User: The target is the THUMP domain of the probable tRNA sulfurtransferase from Streptococcus pyogenes.

Target sequence: QPIVEALKLVFGVQALSPVYKLEKSVPLLVTAVQDIMTSLYRDGLTFKIATKRSDHAFELDSRELNSLLGGAVFEVLPNIQAQMKHPDVTLKVEIRDEAAYISYEE

Starting nanobody, numbered sequentially along the chain: EVQLLESGGGEVQPGGSLRLSCAASGFTSSDSYMSWYRQAPGKQREWVSTINYRGAAIYAESVKGRFTISRDNAKNTLYLQMSSLRAEDTAVYYCAKVPRFSRRLLDYTLSWGQGTLVTVKP

Predicted structure:
Amino acid sequence: QPIVEALKLVFGVQALSPVYKLEKSVPLLVTAVQDIMTSLYRDGLTFKIATKRSDHAFELDSRELNSLLGGAVFEVLPNIQAQMKHPDVTLKVEIRDEAAYISYEE
Amino acid sequence: EVQLLESGGGEVQPGGSLRLSCAASGFTSSDSYMSWYRQAPGKQREWVSTINYRGAAIYAESVKGRFTISRDNAKNTLYLQMSSLRAEDTAVYYCAKVPRFSRRLLDYTLSWGQGTLVTVKP
Repeated sequence: QPIVEALKLVFGVQALSPVYKLEKSVPLLVTAVQDIMTSLYRDGLTFKIATKRSDHAFELDSRELNSLLGGAVFEVLPNIQAQMKHPDVTLKVEIRDEAAYISYEE
Repeated sequence: EVQLLESGGGEVQPGGSLRLSCAASGFTSSDSYMSWYRQAPGKQREWVSTINYRGAAIYAESVKGRFTISRDNAKNTLYLQMSSLRAEDTAVYYCAKVPRFSRRLLDYTLSWGQGTLVTVKP
């Protein structure tokens, strides 16, 4: 934590989450984004989902993942607002050959 | 200890129906997302359907309208009702527990059953 605090002072680094490693599966991605956003939610919060896929054999492409995961967030938080420009929270999802990875920036 | 035991597989004609069961123990299945997966010979395991805490279900496009996932909380048992079966549905079907996500744990994997074979004959 001291190293993180020092980087914030020098570079103005935003608040960072750890990187969560998930088995590549649709339902695990769904429950992860739902839990993360529910835990961060407050009135007026805006969000965006940013998906990258280096494993092109995964069953959903980035557009399909963004749509499915965004819909999953709205299912549990129907009053939340998506905002592509300057959102309060960006959920980062990356599908690699070995696993999926989720993190977020506030 | 989480244990998942699938049953109900067998041989069926095209257009037929079959009901798979997954007996769960070591956890309360209604507190978890529960899923069905399948694996055809020589292929990767693929997602079939998921049921959430409240009983709402989502399905892979290839099975929508033909398969129904459900759960009996009193028996701690997950079901997959399959109808209008096709040759491409031939696979070993697996029950899976999707772990509850929390920000305290950094690594997540599914818990799997041993599978039950479904064969759709010509």

All structures and binding outcomes here are computational predictions, and none has been measured. What does Arg103Lys in the binder's CDR3 do?

Advisor: Computed binding stays about level, so the start remains the reference, the best design so far. Arg103 lies against target Tyr20 and Tyr104 and hydrogen-bonds to both and to Ser39. Lysine keeps only the Ser39 bond, but a new salt bridge from binder Arg100 to target Asp35 may compensate.

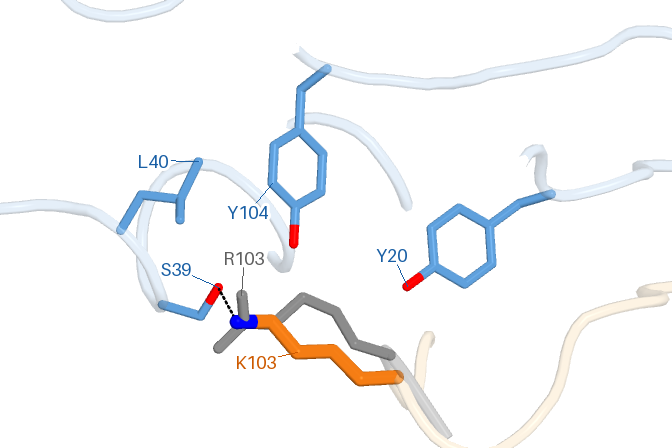
Arg103Lys, with the old side chain gray, the new one orange, and target Tyr20, Ser39 and Tyr104 blue. Dashes in these pictures mark polar contacts in a single prediction; the text follows the consensus of the predictions, so the two can differ.

User: And Thr109Ser, further along CDR3?

Advisor: This swap is predicted to strengthen binding, and the mutant becomes the reference. Both residues touch target Glu23, so the local contact doesn't explain the gain. Hydrogen bonds that appear elsewhere may contribute, from binder Trp47 to target Glu59 and from binder Asn52 to target Glu75.

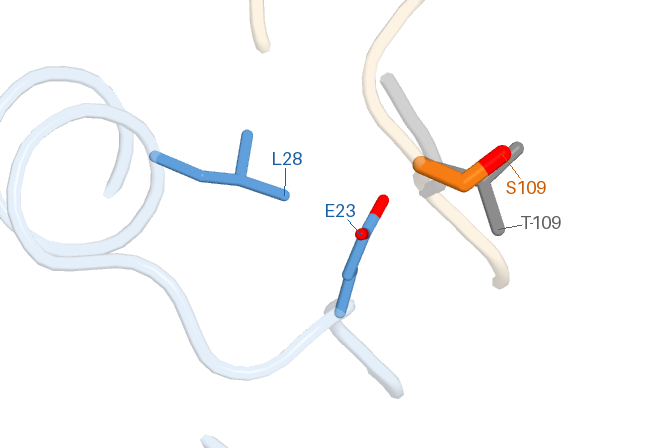
Thr109Ser beside target Glu23 and Leu28.

User: What about Phe101His in the same loop?

Advisor: Computed binding goes down sharply, and Phe101 stays. Its ring sits among target Tyr20 and the helix residues Ala32, Asp35 and Ile36. The mutant cannot be placed reliably, but the smaller, more polar histidine probably suits this largely hydrophobic pocket poorly.

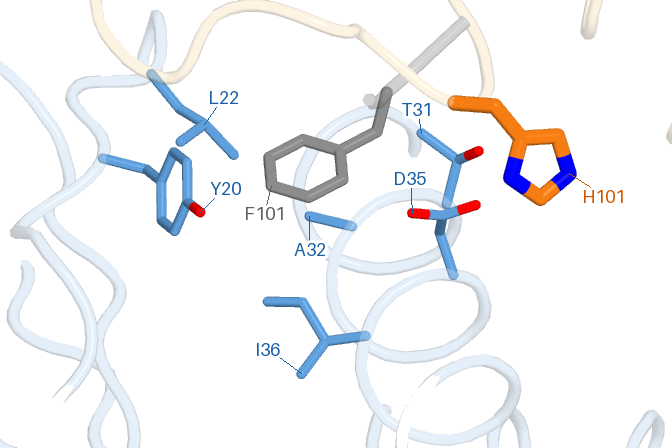
Phe101His laid onto the reference pose, among target Tyr20, Ala32, Asp35 and Ile36.

User: How do Ser109Leu and Leu110Asn do together?

Advisor: They are predicted to destabilize the complex greatly, so neither is kept. In the reference, both positions touch target Glu23, and Leu110 also reaches Ser25 and Leu28. No dependable binding geometry emerges for the mutant. Losing leucine's nonpolar contact at 110 is a plausible cause, though either swap could be responsible.

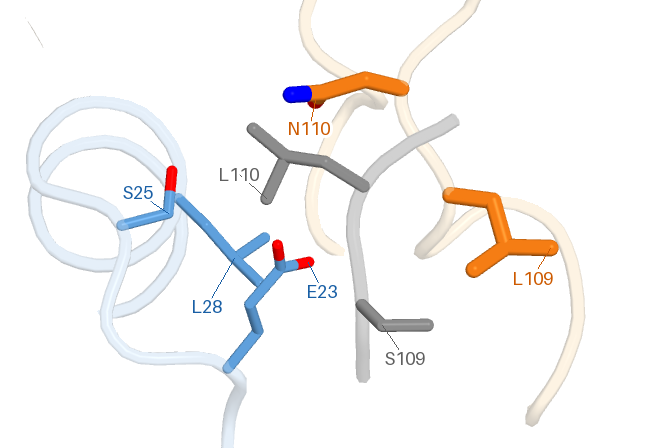
Ser109Leu and Leu110Asn near target Glu23, Ser25 and Leu28.

User: And Asp107Gln with Leu110Lys, also in CDR3?

Advisor: The modelled interaction gets much weaker, and the reference stands. Asp107 normally rests against target Lys21, while lysine at 110 would bring a charge toward the target's hydrophobic Leu28. That mismatch is only a guess, since the mutant's placement is uncertain and two residues change.

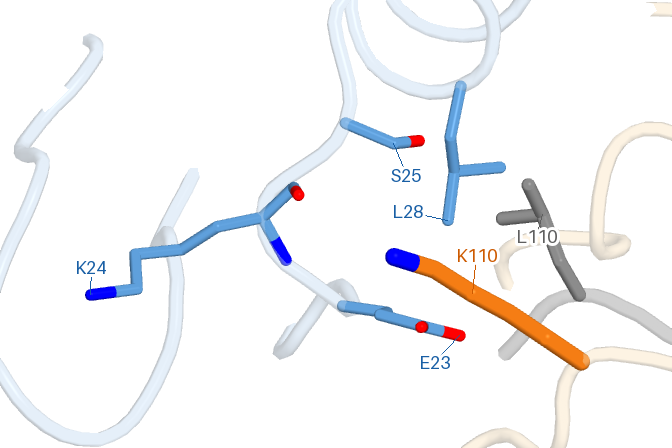
Leu110Lys overlaid on the reference pose, with target Glu23, Ser25 and Leu28.

User: What happens with Ile58Arg in CDR2?

Advisor: Computed binding goes up, making this the new reference. Isoleucine only grazes target Val30 and Leu68, whereas the longer, positive arginine forms a salt bridge with Glu75 on a target helix. Other contacts shift too: binder Arg100 and Phe101 gain polar links to target Asp35, while binder Trp47 loses its bond to target Glu59.

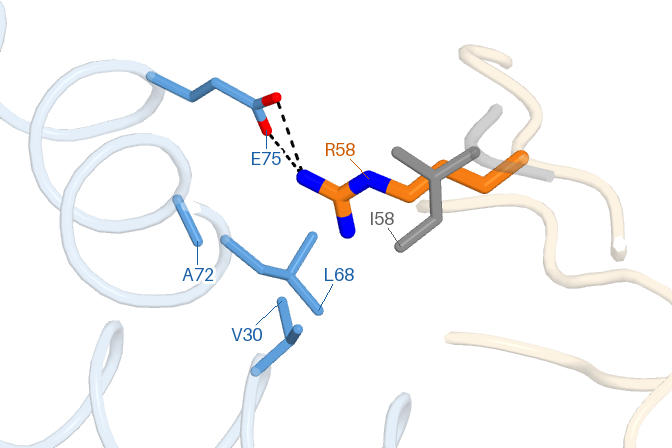
Ile58Arg with target Val30, Leu68, Ala72 and Glu75.

User: What about Ser29Phe in CDR1 together with Arg58Phe?

Advisor: The pair is predicted to boost binding, and both swaps enter the reference. Phe58 trades the salt bridge for contact with target Val30, Leu68 and Ala72, a nonpolar patch well suited to an aromatic ring. Binder Tyr33 also settles against target Val30, Thr31 and Gln34. Position 29 has no lasting target contact before or after, so Phe58 is the likelier contributor, though this mutant doesn't isolate it.

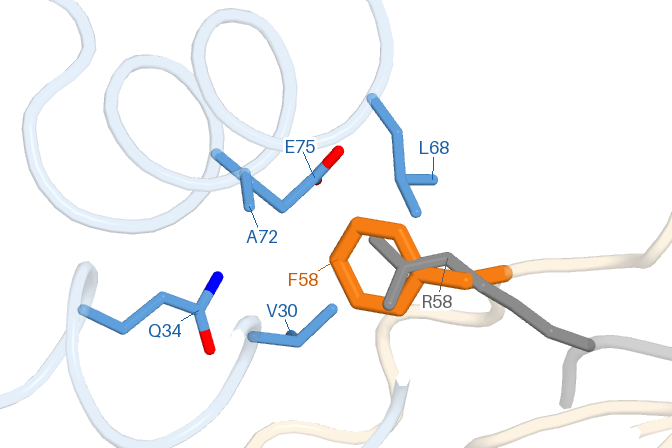
Arg58Phe with target Val30, Leu68, Ala72 and Glu75.

User: How does Arg103Trp fare?

Advisor: It is predicted to weaken binding, so arginine stays. Tryptophan lies against target Tyr20, Ile36 and Tyr104 but gives up the hydrogen bonds to Ser39 and Tyr104. The bulky ring apparently fits this partly polar site less well.

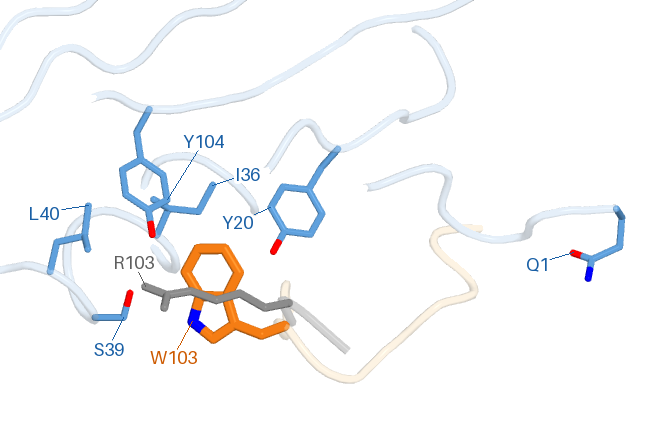
Arg103Trp among target Tyr20, Ile36, Ser39 and Tyr104.

User: And Tyr33Gly in CDR1 with Phe101Met?

Advisor: Computed binding goes far down, and both swaps are dropped. Glycine loses the tyrosine's packing against target Val30, Thr31 and Gln34, along with its hydrogen bond to Gln34. Methionine stays in the Phe101 pocket and reaches target Leu22, but no longer meets Tyr20 or Ile36. Either missing ring could account for the decline.

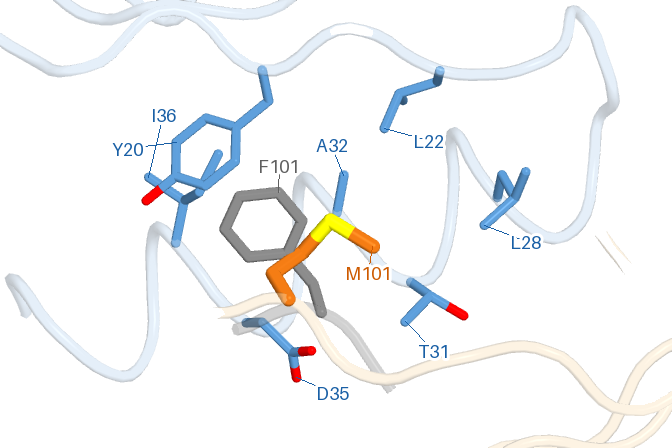
Phe101Met among target Tyr20, Leu22, Ala32, Asp35 and Ile36.

User: What do Tyr53Ile in CDR2 and Arg103Leu do?

Advisor: Together they are predicted to diminish binding severely, leaving the reference as it is. Tyr53's faint contact with target Val76 disappears. Leu103 still touches target Tyr20, but its side chain cannot hydrogen-bond to Ser39 or Tyr104. These modest losses don't fully explain so large a drop, and the swaps' effects can't be separated.

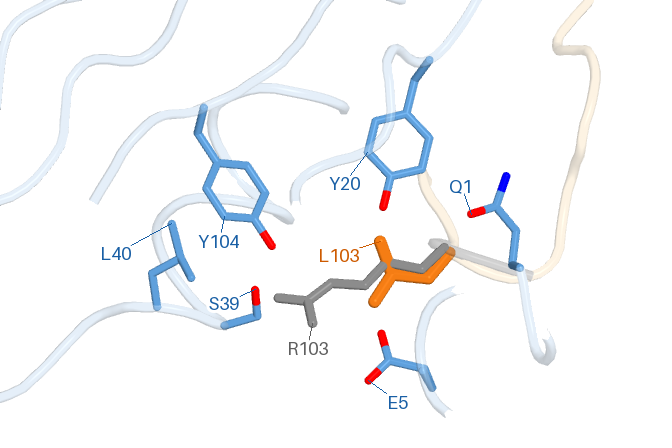
Arg103Leu near target Tyr20, Ser39 and Tyr104.

User: And Phe101Leu with Arg103Pro?

Advisor: The modelled interaction is essentially unchanged, and the reference holds. Leucine preserves the packing against target Tyr20, Ala32, Asp35 and Ile36 and the backbone hydrogen bond to Asp35, while binder Trp47 picks up target Leu68. Proline makes no persistent contact, which suggests that Arg103's hydrogen bonds are dispensable, at least in this combination.

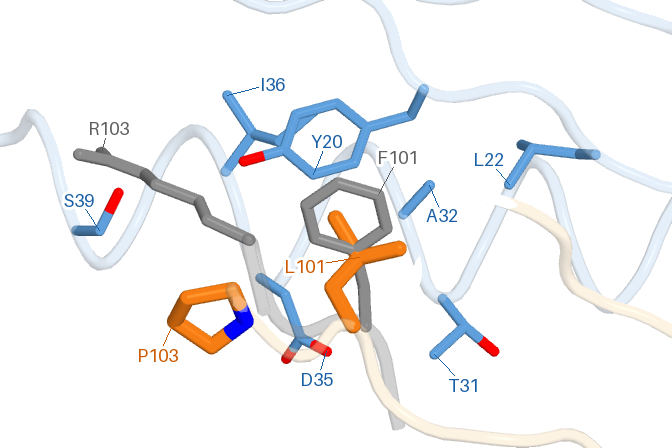
Phe101Leu and Arg103Pro with target Tyr20, Asp35, Ile36 and Ser39.

User: What does Ser35Ala in CDR1 do?

Advisor: It is predicted to stabilize the complex and joins the reference. Both side chains sit against target Pro27, so no new contact explains it. Removing a hydroxyl may simply make a better match to proline's nonpolar ring.

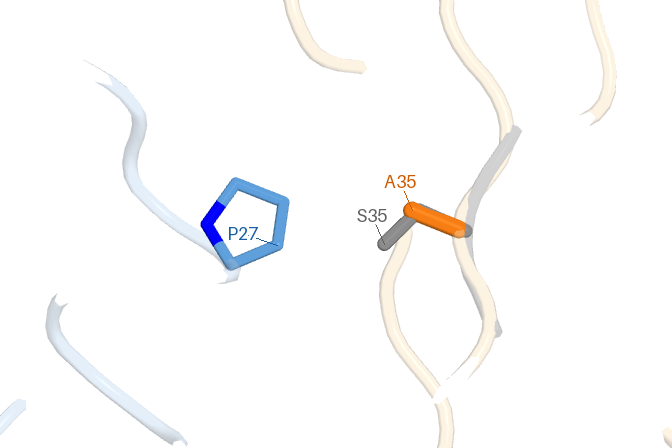
Ser35Ala beside target Pro27.

User: How about Leu105Glu in CDR3?

Advisor: Computed binding hardly moves, and leucine is retained. Neither residue engages the target consistently, which probably explains why the added charge is tolerated.

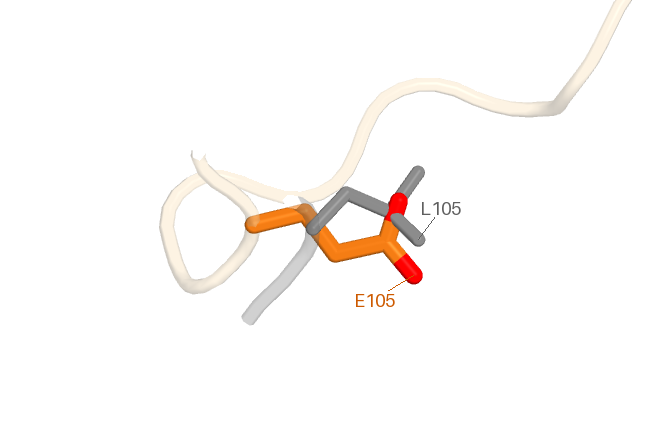
Leu105Glu, with no target residue close enough to draw.

User: And Ala35Val with Leu110Tyr?

Advisor: This mutant is predicted to weaken binding greatly and is set aside. In the reference, Ala35 meets target Pro27 and Leu110 meets the adjacent Leu28. Both swaps add bulk and might crowd that helix, but without a trustworthy bound structure the cause stays open.

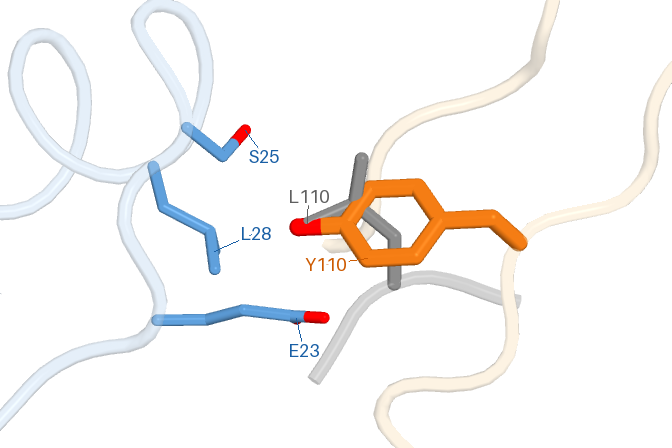
Leu110Tyr near target Glu23, Ser25 and Leu28.

User: What happens with Ser102Thr in CDR3?

Advisor: The modelled interaction holds steady, so the reference keeps serine. Although it neighbours binder Phe101, this position makes no stable target contact with either side chain, and the extra methyl group seems to matter little.

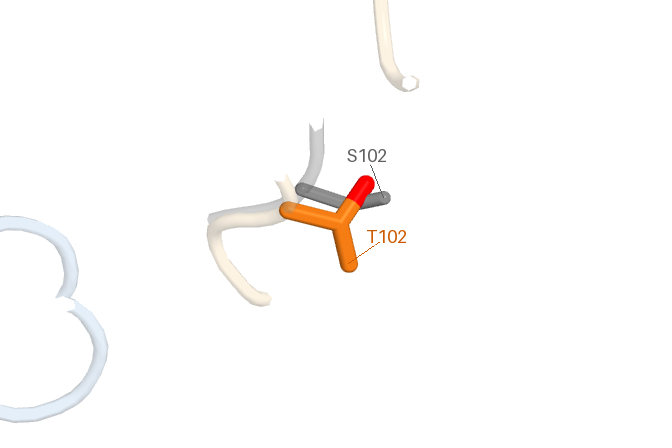
Ser102Thr, with no target residue within drawing range.

User: What about Phe58Ser?

Advisor: Computed binding goes down steeply, and Phe58 stays. The ring covers target Val30, Leu68 and Ala72, whereas serine merely brushes Leu68. Binder Asn52 and Arg54 also lose their hydrogen bond and salt bridge to target Glu75, suggesting that the ring both fills the patch and helps position CDR2.

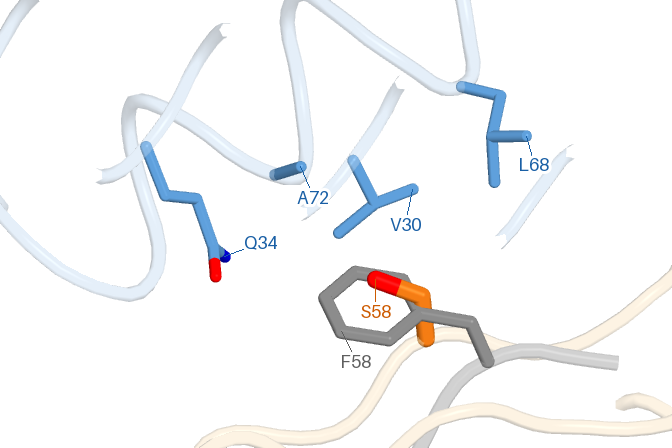
Phe58Ser with target Val30, Leu68 and Ala72.

User: Which design ranks highest, and what does this target want from a binder?

Advisor: The best design carries Ser29Phe, Ser35Ala, Ile58Phe and Thr109Ser, and its modelled interaction is far stronger than that of the start.

Its sequence: EVQLLESGGGEVQPGGSLRLSCAASGFTFSDSYMAWYRQAPGKQREWVSTINYRGAAFYAESVKGRFTISRDNAKNTLYLQMSSLRAEDTAVYYCAKVPRFSRRLLDYSLSWGQGTLVTVKP

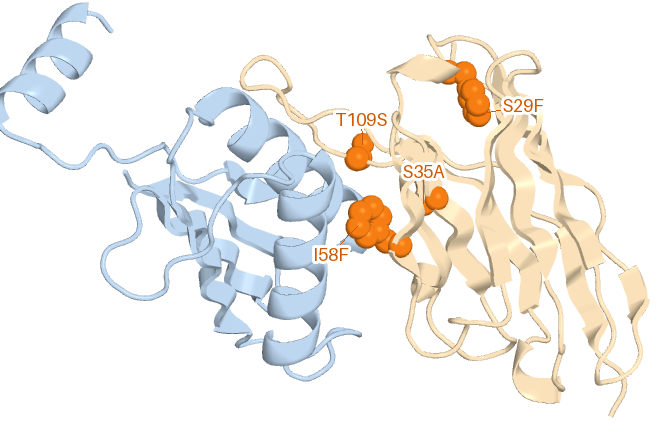
The whole final complex, with the target pale blue, the binder pale orange and the side chains that differ from the start as orange spheres.

The predictions favor hydrophobic side chains fitted to the target's helices. Binder position 58 does best with phenylalanine over target Val30, Leu68 and Ala72; arginine ranks above isoleucine there, and serine is very costly. Position 101 calls for a nonpolar group reaching target Tyr20 and Ile36, as phenylalanine does and leucine does alongside Pro103. Against target Pro27, a small alanine at 35 is preferred to serine, and beside target Glu23, serine at 109 is preferred to threonine.

They also favor keeping binder Tyr33 against target Val30, Thr31 and Gln34, and binder Leu110 against target Leu28, although that evidence comes from paired swaps. Polar contacts accompany this packing, with binder Asn52 and Arg54 meeting target Glu75 and binder Arg100 meeting target Asp35. The swaps at 102 and 105 offer no computed gain. The predictions argue for avoiding histidine at 101 and tryptophan at 103, and for caution with polar, charged or bulkier replacements at 110.